# Reading a minibinder's interface with a grass leucine-rich repeat protein

The binder covers a patch of short strand, small helix and connecting loops, where hydrophobic side chains lie among acidic ones. This surface belongs to a leucine-rich repeat-containing N-terminal plant-type domain-containing protein from the grasses (Poaceae). Every structure and binding effect described here is computed rather than measured.

Target sequence: MGSAAAARTPWALQLGVALAFLLATTCHGLNHEGWLLLTLRKQIVDTFHHLDDWNPEDPSPCGWKGVNCSSGSTPAVVSLNLSNMNLSGTVDPSIGGLAELTNLDLSFNGFSGTIPAEIGNCSKLTGLNLNNNQFQGTIPAELGKLAMMITFNLCNNKLFGAIPDEIGNMASLEDLVGGD

Starting binder, 76 residues: MKIFELKGLKRLKSDFEESFDINGVTVIAYQGKLAGEPRYIVNVENKNGKSSLKIFKDKEEAEKYVEKLKKEAEAA

This is the structural model for those sequences.
């Protein structure tokens, strides 16, 4: 692992020790957030083909259905709205890698499994709508890290247990909706 | 399943305190804390188990919301 090898792995053309995997990844051109979203899609069952435009050949996900990006020189995913698209499957932890996400709306689908604790890594989140799905388990305490959360809707799922005390740390919270 | 019992919200002594149960709608209004800051909290529970918790920084806005809920419950 010499210094010449490190100098020849530029950020745009990364060459790792797993040559076939890294070369395939870097040749697509899709940015990091696009790959996070494709990882998310792998766990989604999309029988009505709402997400077919999520194409790895695109340079960014900003034109994809349900995806909105910030303006400026380095657009980032700030909104993911997949509401009412007849989706099922589970929500992959890769959602936590969308560092600039402010709105996540997965409402009115058939999503199952647990709410990923990694949503707590989306520190700019102001709206979280998971209502009317099949989510089960408890509310992750990690969501209490979301200090900018204003609206938090979990009604009509299969969740159980008490709201974690950490939710009391959501200083901006104005609206919390639950129950069946 | 009850979702809206926030054990971390300490109830403060205040004149913002009201509860009523009208036509299957239960409303509990009180002052508490969220992240160490005083807040005016209005908890609404319908007879079907759906719950909401509205949190206000402004007492007058919370009072207006409670009045609205009371009128709506009485009209049902």
């Amino acid at each position: 692992m010499g210094s010449a090898a490190a100098a020849r792995t530029p950020w745009a053309l990364q060459l790792g020790v797993a040559l076939a995997f890294l070369l395939a990844t870097t040749c697509h051109g899709l940015n990091h957030e696009g790959w996070l979203l494709l990882t998310l899609r792998k766990q989604i069952v999309d029988t009505f083909h709402h997400l077919d435009d999520w194409n790895p050949e695109d340079p960014s996900p900003c034109g994809w259905k349900g995806v909105n990006c910030s303006s400026g020189s380095t657009p980032a995913v700030v909104s993911l709205n997949l509401s009412n698209m007849n989706l099922s499957g589970t929500v992959d932890p890769s959602i936590g890698g969308l560092a600039e996400l402010t709105n996540l709306d997965l409402s009115f689908n058939g999503f199952s499994g647990t709410i990923p604790a990694e949503i707590g890594n989306c520190s700019k989140l102001t709206g979280l709508n998971l209502n009317n799905n099949q989510f089960q388990g408890t509310i992750p305490a990690e969501l209490g890290k979301l200090a900018m959360m204003i609206t938090f809707n979990l009604c009509n799922n299969k969740l159980f247990g008490a709201i974690p005390d950490e939710i009391g740390n959501m200083a901006s919270l104005e609206d919390l909706v639950g129950g069946d | 399943m009850k979702i809206f019992e926030l054990k971390g919200l300490k109830r403060l002594k205040s004149d913002f305190e009201e509860s009523f149960d009208i036509n299957g709608v239960t409303v509990i209004a009180y002052q508490g804390k969220l992240a160490g800051e005083p807040r005016y909290i209005v908890n609404v529970e319908n007879k079907n188990g759906k719950s909401s918790l509205k949190i206000f920084k402004d007492k007058e806005e919370a009072e207006k919301y409670v009045e609205k809920l009371k009128k709506e419950a009485e009209a049902a």

The binder's N-terminal loop lies against target L159, I163 and I167. Binder L34 and A35 meet the target around G168 to A171, and the binder's fourth strand pairs with the backbone from target E174 to G178. All residues named with numbers above 100 are the target's. Each variant is built on, and compared with, the best design so far, called the incumbent.

## L6K

Q: Binder L6, in the N-terminal loop, rests on target I163 and I167. Could L6K boost binding?

A: No, it is predicted to reduce binding sharply. No reliable pose emerges, probably because lysine brings a charge against two hydrophobic side chains. The starting design stays.

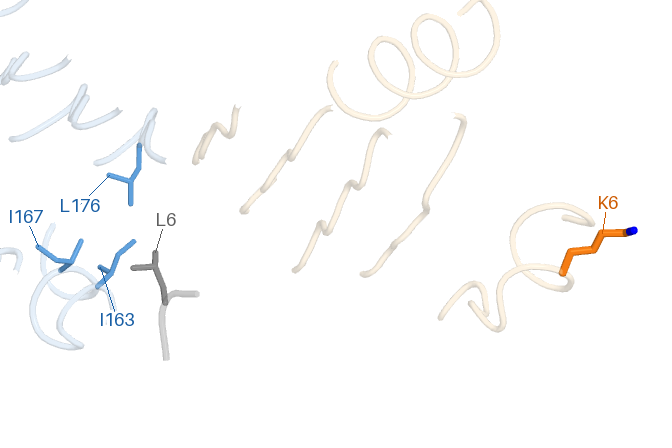
L6K laid onto the earlier pose near I163, I167 and L176, with the old side chain gray, the new one orange and target residues blue. Throughout, dashed lines are the polar contacts of just the one model drawn; the text goes by what most predictions agree on, which may be fewer bonds.

## L6F

Q: True or false: L6F, at the same spot against target I163 and I167, would favor binding.

A: True, according to the prediction. F6 keeps both isoleucines and also reaches G168, suggesting that the larger nonpolar ring covers the patch more fully. This variant becomes the incumbent.

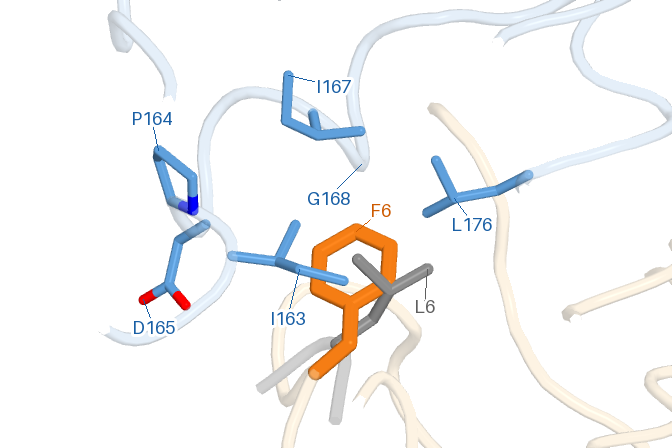
L6F with target I163, I167, G168 and L176.

## L34Y

Q: Binder L34, on the second strand, nestles against target G168, M170, A171 and L173. Does L34Y compromise binding?

A: Yes, severely, in the prediction. The complex cannot be placed with confidence. Tyrosine may be too bulky this close to the target's backbone, so L34 stays.

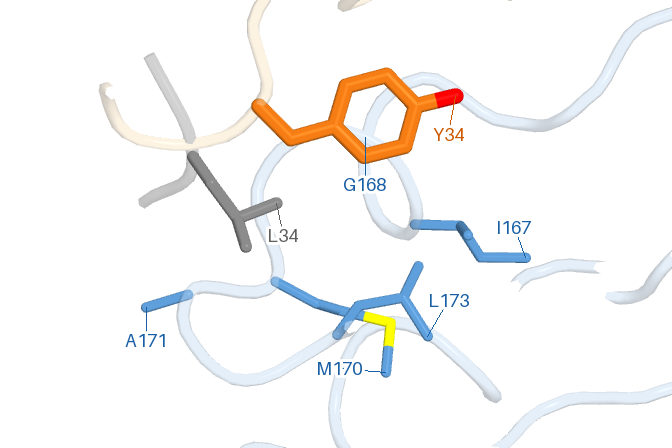
L34Y with target G168, M170, A171 and L173.

## R39A and S51G

Q: Binder R39, on the third strand, hydrogen bonds to the backbone of target A171. S51, on the fourth, pairs backbone to backbone with G178. Tell me whether R39A with S51G affects binding.

A: It seems to: predicted binding weakens greatly, and no dependable pose remains. Alanine cannot make arginine's side-chain bond, and glycine may loosen the strand. Either could be responsible, and neither is kept.

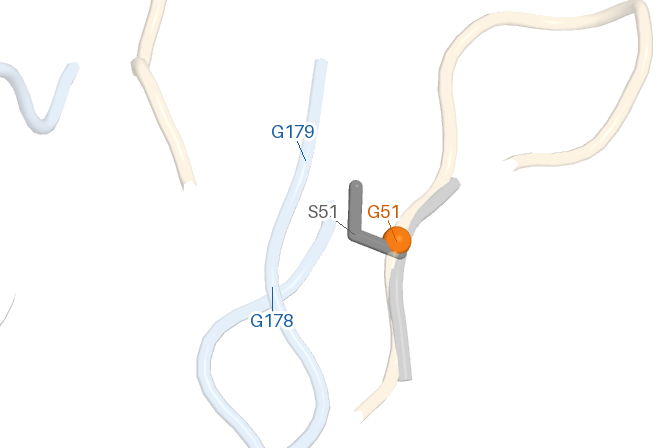
S51G beside target G178 and G179.

## F6N

Q: Binder F6 contacts target I163, I167 and G168. What would you expect from F6N?

A: Expect much weaker binding, with an uncertain pose. A small polar amide is probably a poor cover for the isoleucines. F6 remains.

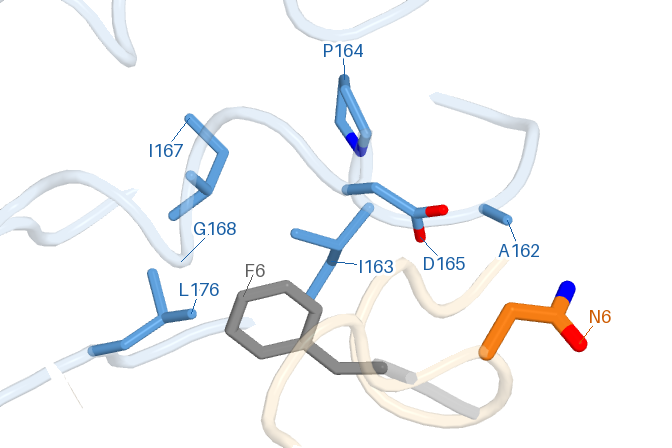
F6N overlaid on the earlier pose near target I163, I167 and G168.

## R39Y and K54A

Q: Binder R39 bonds to the backbone of target A171, while K54, on the fourth strand, forms a salt bridge with D175. In short, what is the expected effect of R39Y with K54A?

A: They are expected to diminish binding greatly, leaving no trustworthy pose. Alanine cannot form the salt bridge, and tyrosine may not reproduce arginine's bond. Their shares of the loss cannot be separated, and both are dropped.

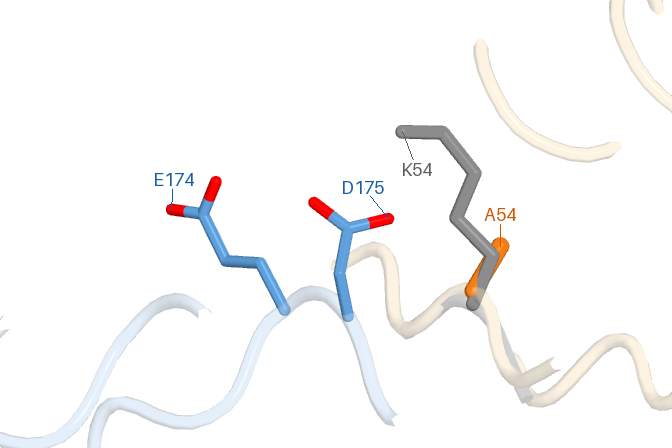
K54A set on the earlier pose beside target E174 and D175.

## F6D

Q: Could F6D, replacing the ring that lies on target I163, I167 and G168, strengthen binding?

A: No, modelled binding weakens a great deal, and the pose is unresolved. Aspartate would put a charge on a hydrophobic patch, near the like charge of target D165. The incumbent stands.

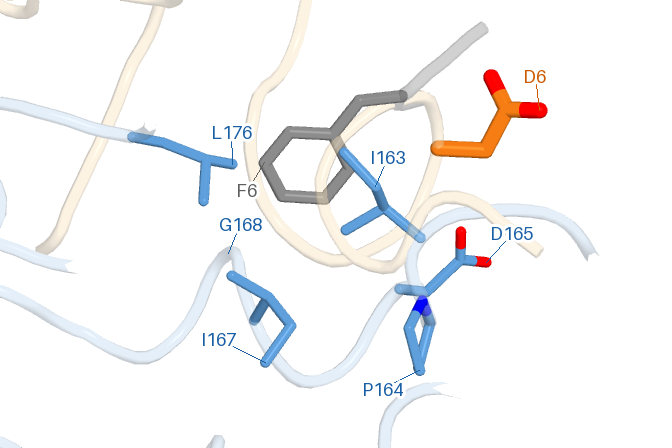
F6D placed on the earlier pose near target I163, D165 and I167.

## L53Y

Q: Binder L53, on the fourth strand, pairs through its backbone with target L176. True or false: L53Y would favor binding.

A: False; it is predicted to disfavor binding strongly, with no convincing pose. Tyrosine has the same backbone groups, so its ring may be crowding the paired strands. L53 is retained.

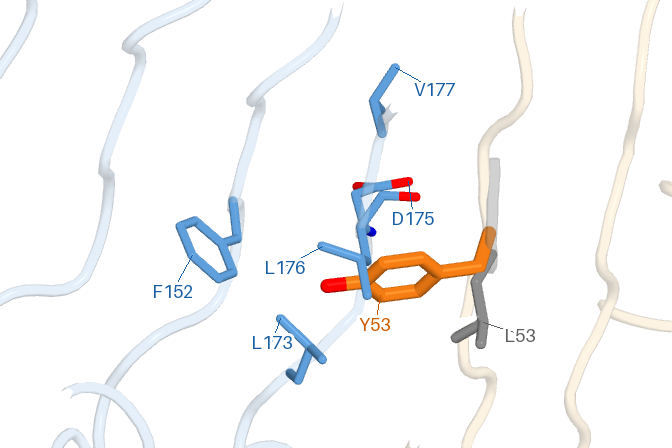
L53Y overlaid on the earlier pose near target F152, L173 and L176.

## I3L

Q: Binder I3, in the N-terminal loop, touches target I163. Does I3L compromise binding?

A: No, it is a predicted improvement. L3 holds I163 and adds L176, although F6 loses contact with G168. Leucine branches farther from the backbone, which may help it span the two hydrophobic residues. I3L joins L6F in the incumbent.

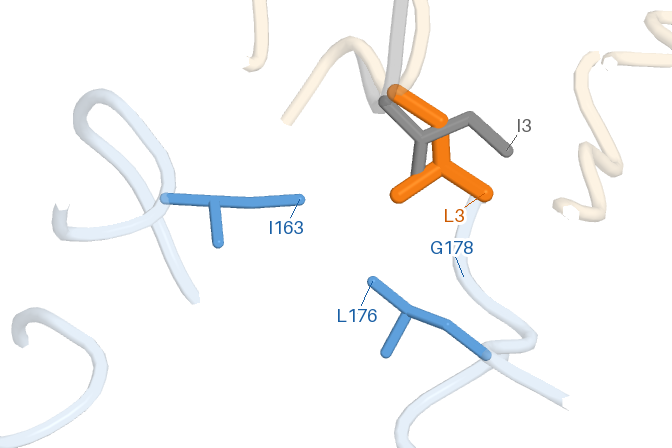
I3L with target I163, L176 and G178.

## L34K

Q: Tell me whether L34K, where the binder meets target G168, M170, A171 and L173, affects binding.

A: It seems to: modelled binding falls steeply, and no pose is well supported. The site offers mostly nonpolar side chains and backbone, probably a poor home for a charge. The change is discarded.

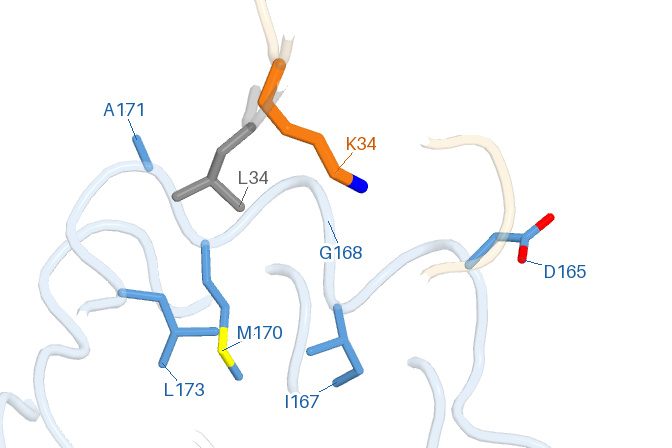
L34K laid onto the earlier pose near target G168, M170, A171 and L173.

## L9I and S51E

Q: Binder L9, in a loop, has no lasting target contact, and S51 pairs with the backbone of target G178. What would you expect from L9I with S51E?

A: Expect stronger binding, probably. I9 also makes no lasting contact, E51 keeps the backbone bond, and L34 loses L173. These contacts do not explain the gain, and neither change can be credited alone. Both enter the incumbent.

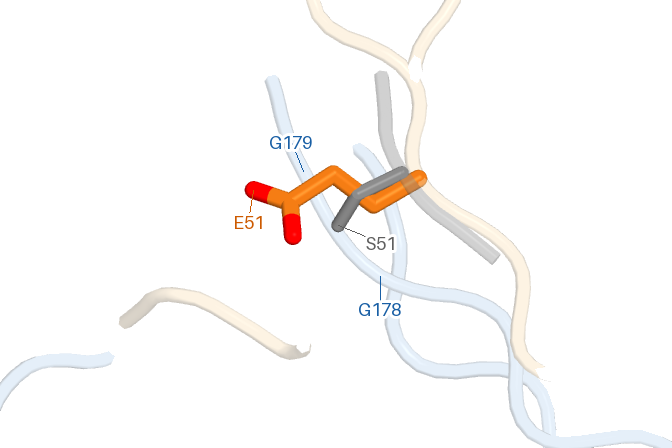
S51E beside target G178 and G179.

## L34A

Q: Binder L34 now sits against target G168, M170 and A171. What is the expected effect of L34A?

A: It is expected to diminish binding markedly, with no settled pose. A methyl group probably leaves the site underfilled. With tyrosine and lysine also faring poorly, both size and nonpolar character seem to matter. L34 stays.

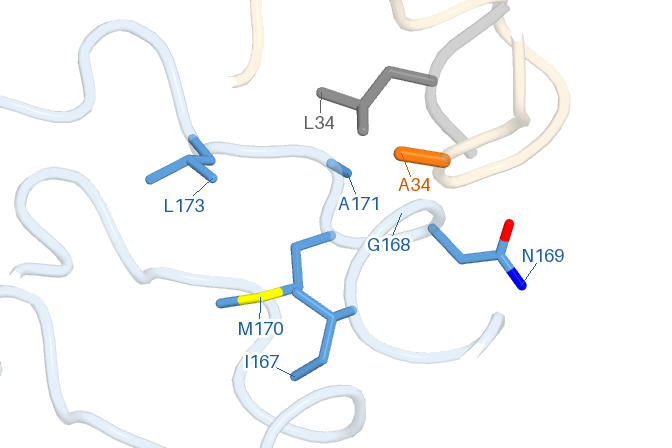
L34A with target G168, M170 and A171.

## L3P and E51D

Q: Binder L3 contacts target I163, L176 and V177, and E51 pairs with G178. Could L3P with E51D boost binding?

A: No, they are predicted to reduce it substantially. P3 has no persistent target contact, while D51 keeps the backbone bond. Elsewhere, binder F4 gains L176, F6 regains G168 and L34 regains L173. Losing leucine's packing is a plausible cause, though E51D may contribute. Neither change is adopted.

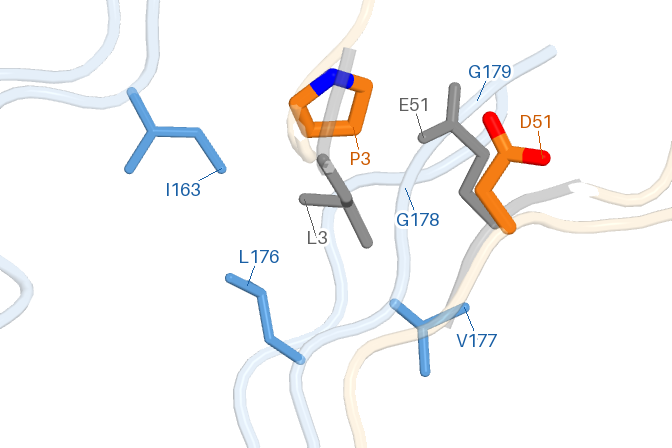
L3P and E51D with target I163, L176, V177 and G178.

## L53F

Q: Binder L53 both pairs with and leans on target L176. True or false: L53F would favor binding.

A: False; predicted binding is far poorer, and the pose is unreliable. Phenylalanine lacks tyrosine's hydroxyl yet also loses, which points to the ring's bulk or shape. The incumbent keeps L53.

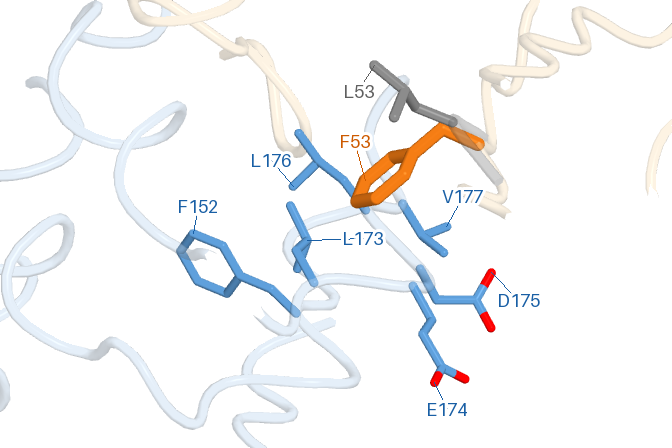
L53F set on the earlier pose near target F152, L173 and L176.

## K50E

Q: Binder K50, on the fourth strand, lies against target V177. Does K50E compromise binding?

A: Yes, heavily, by computation, and no credible pose is found. Glutamate may pack less well on the valine, and its charge could be repelled by target acids such as D180. K50 remains.

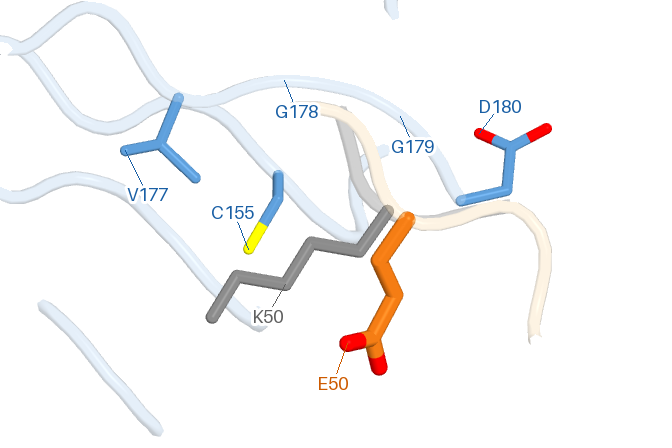
K50E placed on the earlier pose near target V177 and D180.

## F6L and E51R

Q: Binder F6 now covers target I163, D165 and I167, and E51 pairs with G178. Tell me whether F6L with E51R affects binding.

A: It seems to: computed binding weakens considerably. L6 retains only I163, R51 keeps the backbone bond, and binder K7 picks up D165. The reduced coverage fits the earlier advantage of phenylalanine over leucine, but arginine's part is unknown. Both changes are set aside.

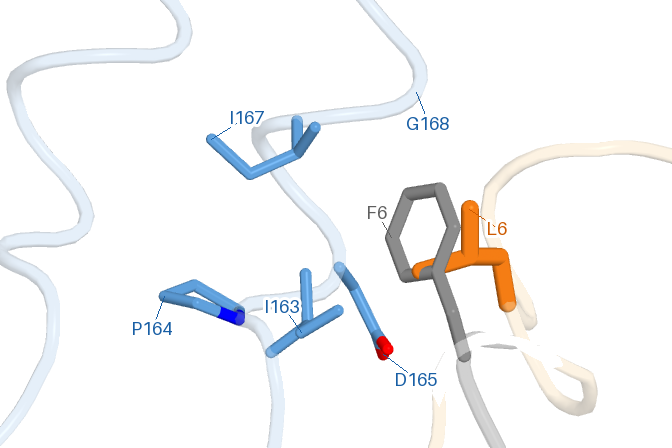
F6L with target I163, D165 and I167.

## K13P and L34N

Q: Binder K13, in a loop, makes no consistent target contact, while L34 rests on target G168, M170 and A171. What would you expect from K13P with L34N?

A: Expect much weaker binding. P13 forms no stable contact, and N34 only grazes leucine's former partners. The binder shifts, losing the R39 bond to A171 and the packing of I55 on E174. A polar residue at 34 is a likely cause, although proline could also distort its loop. The incumbent is unchanged.

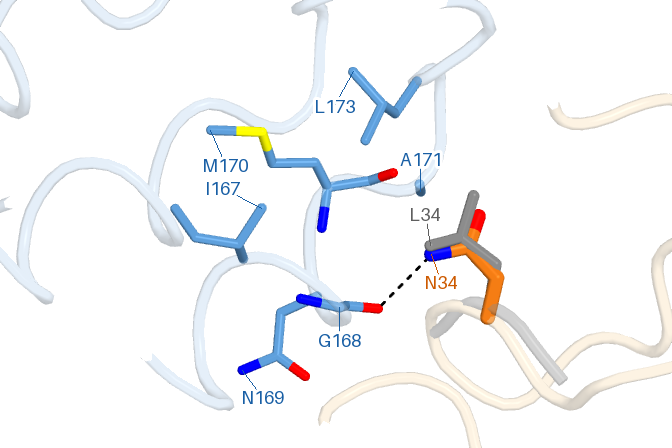
L34N with target G168, M170 and A171.

## The resulting design

The best design carries I3L, L6F, L9I and S51E. It is predicted to bind far better than the start, with a confidently modelled interface.

Final sequence: MKLFEFKGIKRLKSDFEESFDINGVTVIAYQGKLAGEPRYIVNVENKNGKESLKIFKDKEEAEKYVEKLKKEAEAA

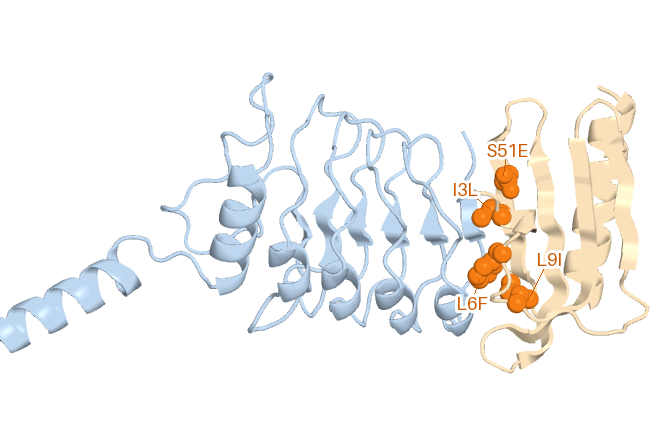
The final complex, with the target pale blue, the binder pale orange and the side chains that differ from the start as orange spheres.

## What this target wants

The predictions favor hydrophobic side chains fitted to each site. In the binder's N-terminal loop, that means leucine at 3 against target I163, L176 and V177, and phenylalanine at 6 against I163, D165 and I167. Charged or polar residues at 6 are strongly disfavored. Binder 34 favors leucine over smaller, aromatic or charged replacements, and 53 favors leucine over aromatic rings.

The modelled interface also rests on backbone pairing: binder 51, 53 and 55 with target G178, L176 and E174, and binder A35 with G168. Along this acidic stretch, the predictions favor lysine over glutamate at 50. R39, bonded to A171, and K54, bridged to D175, look worth keeping, and proline at 3 worth avoiding, though those changes were made only in pairs. I9 and E51 are likewise favored only together.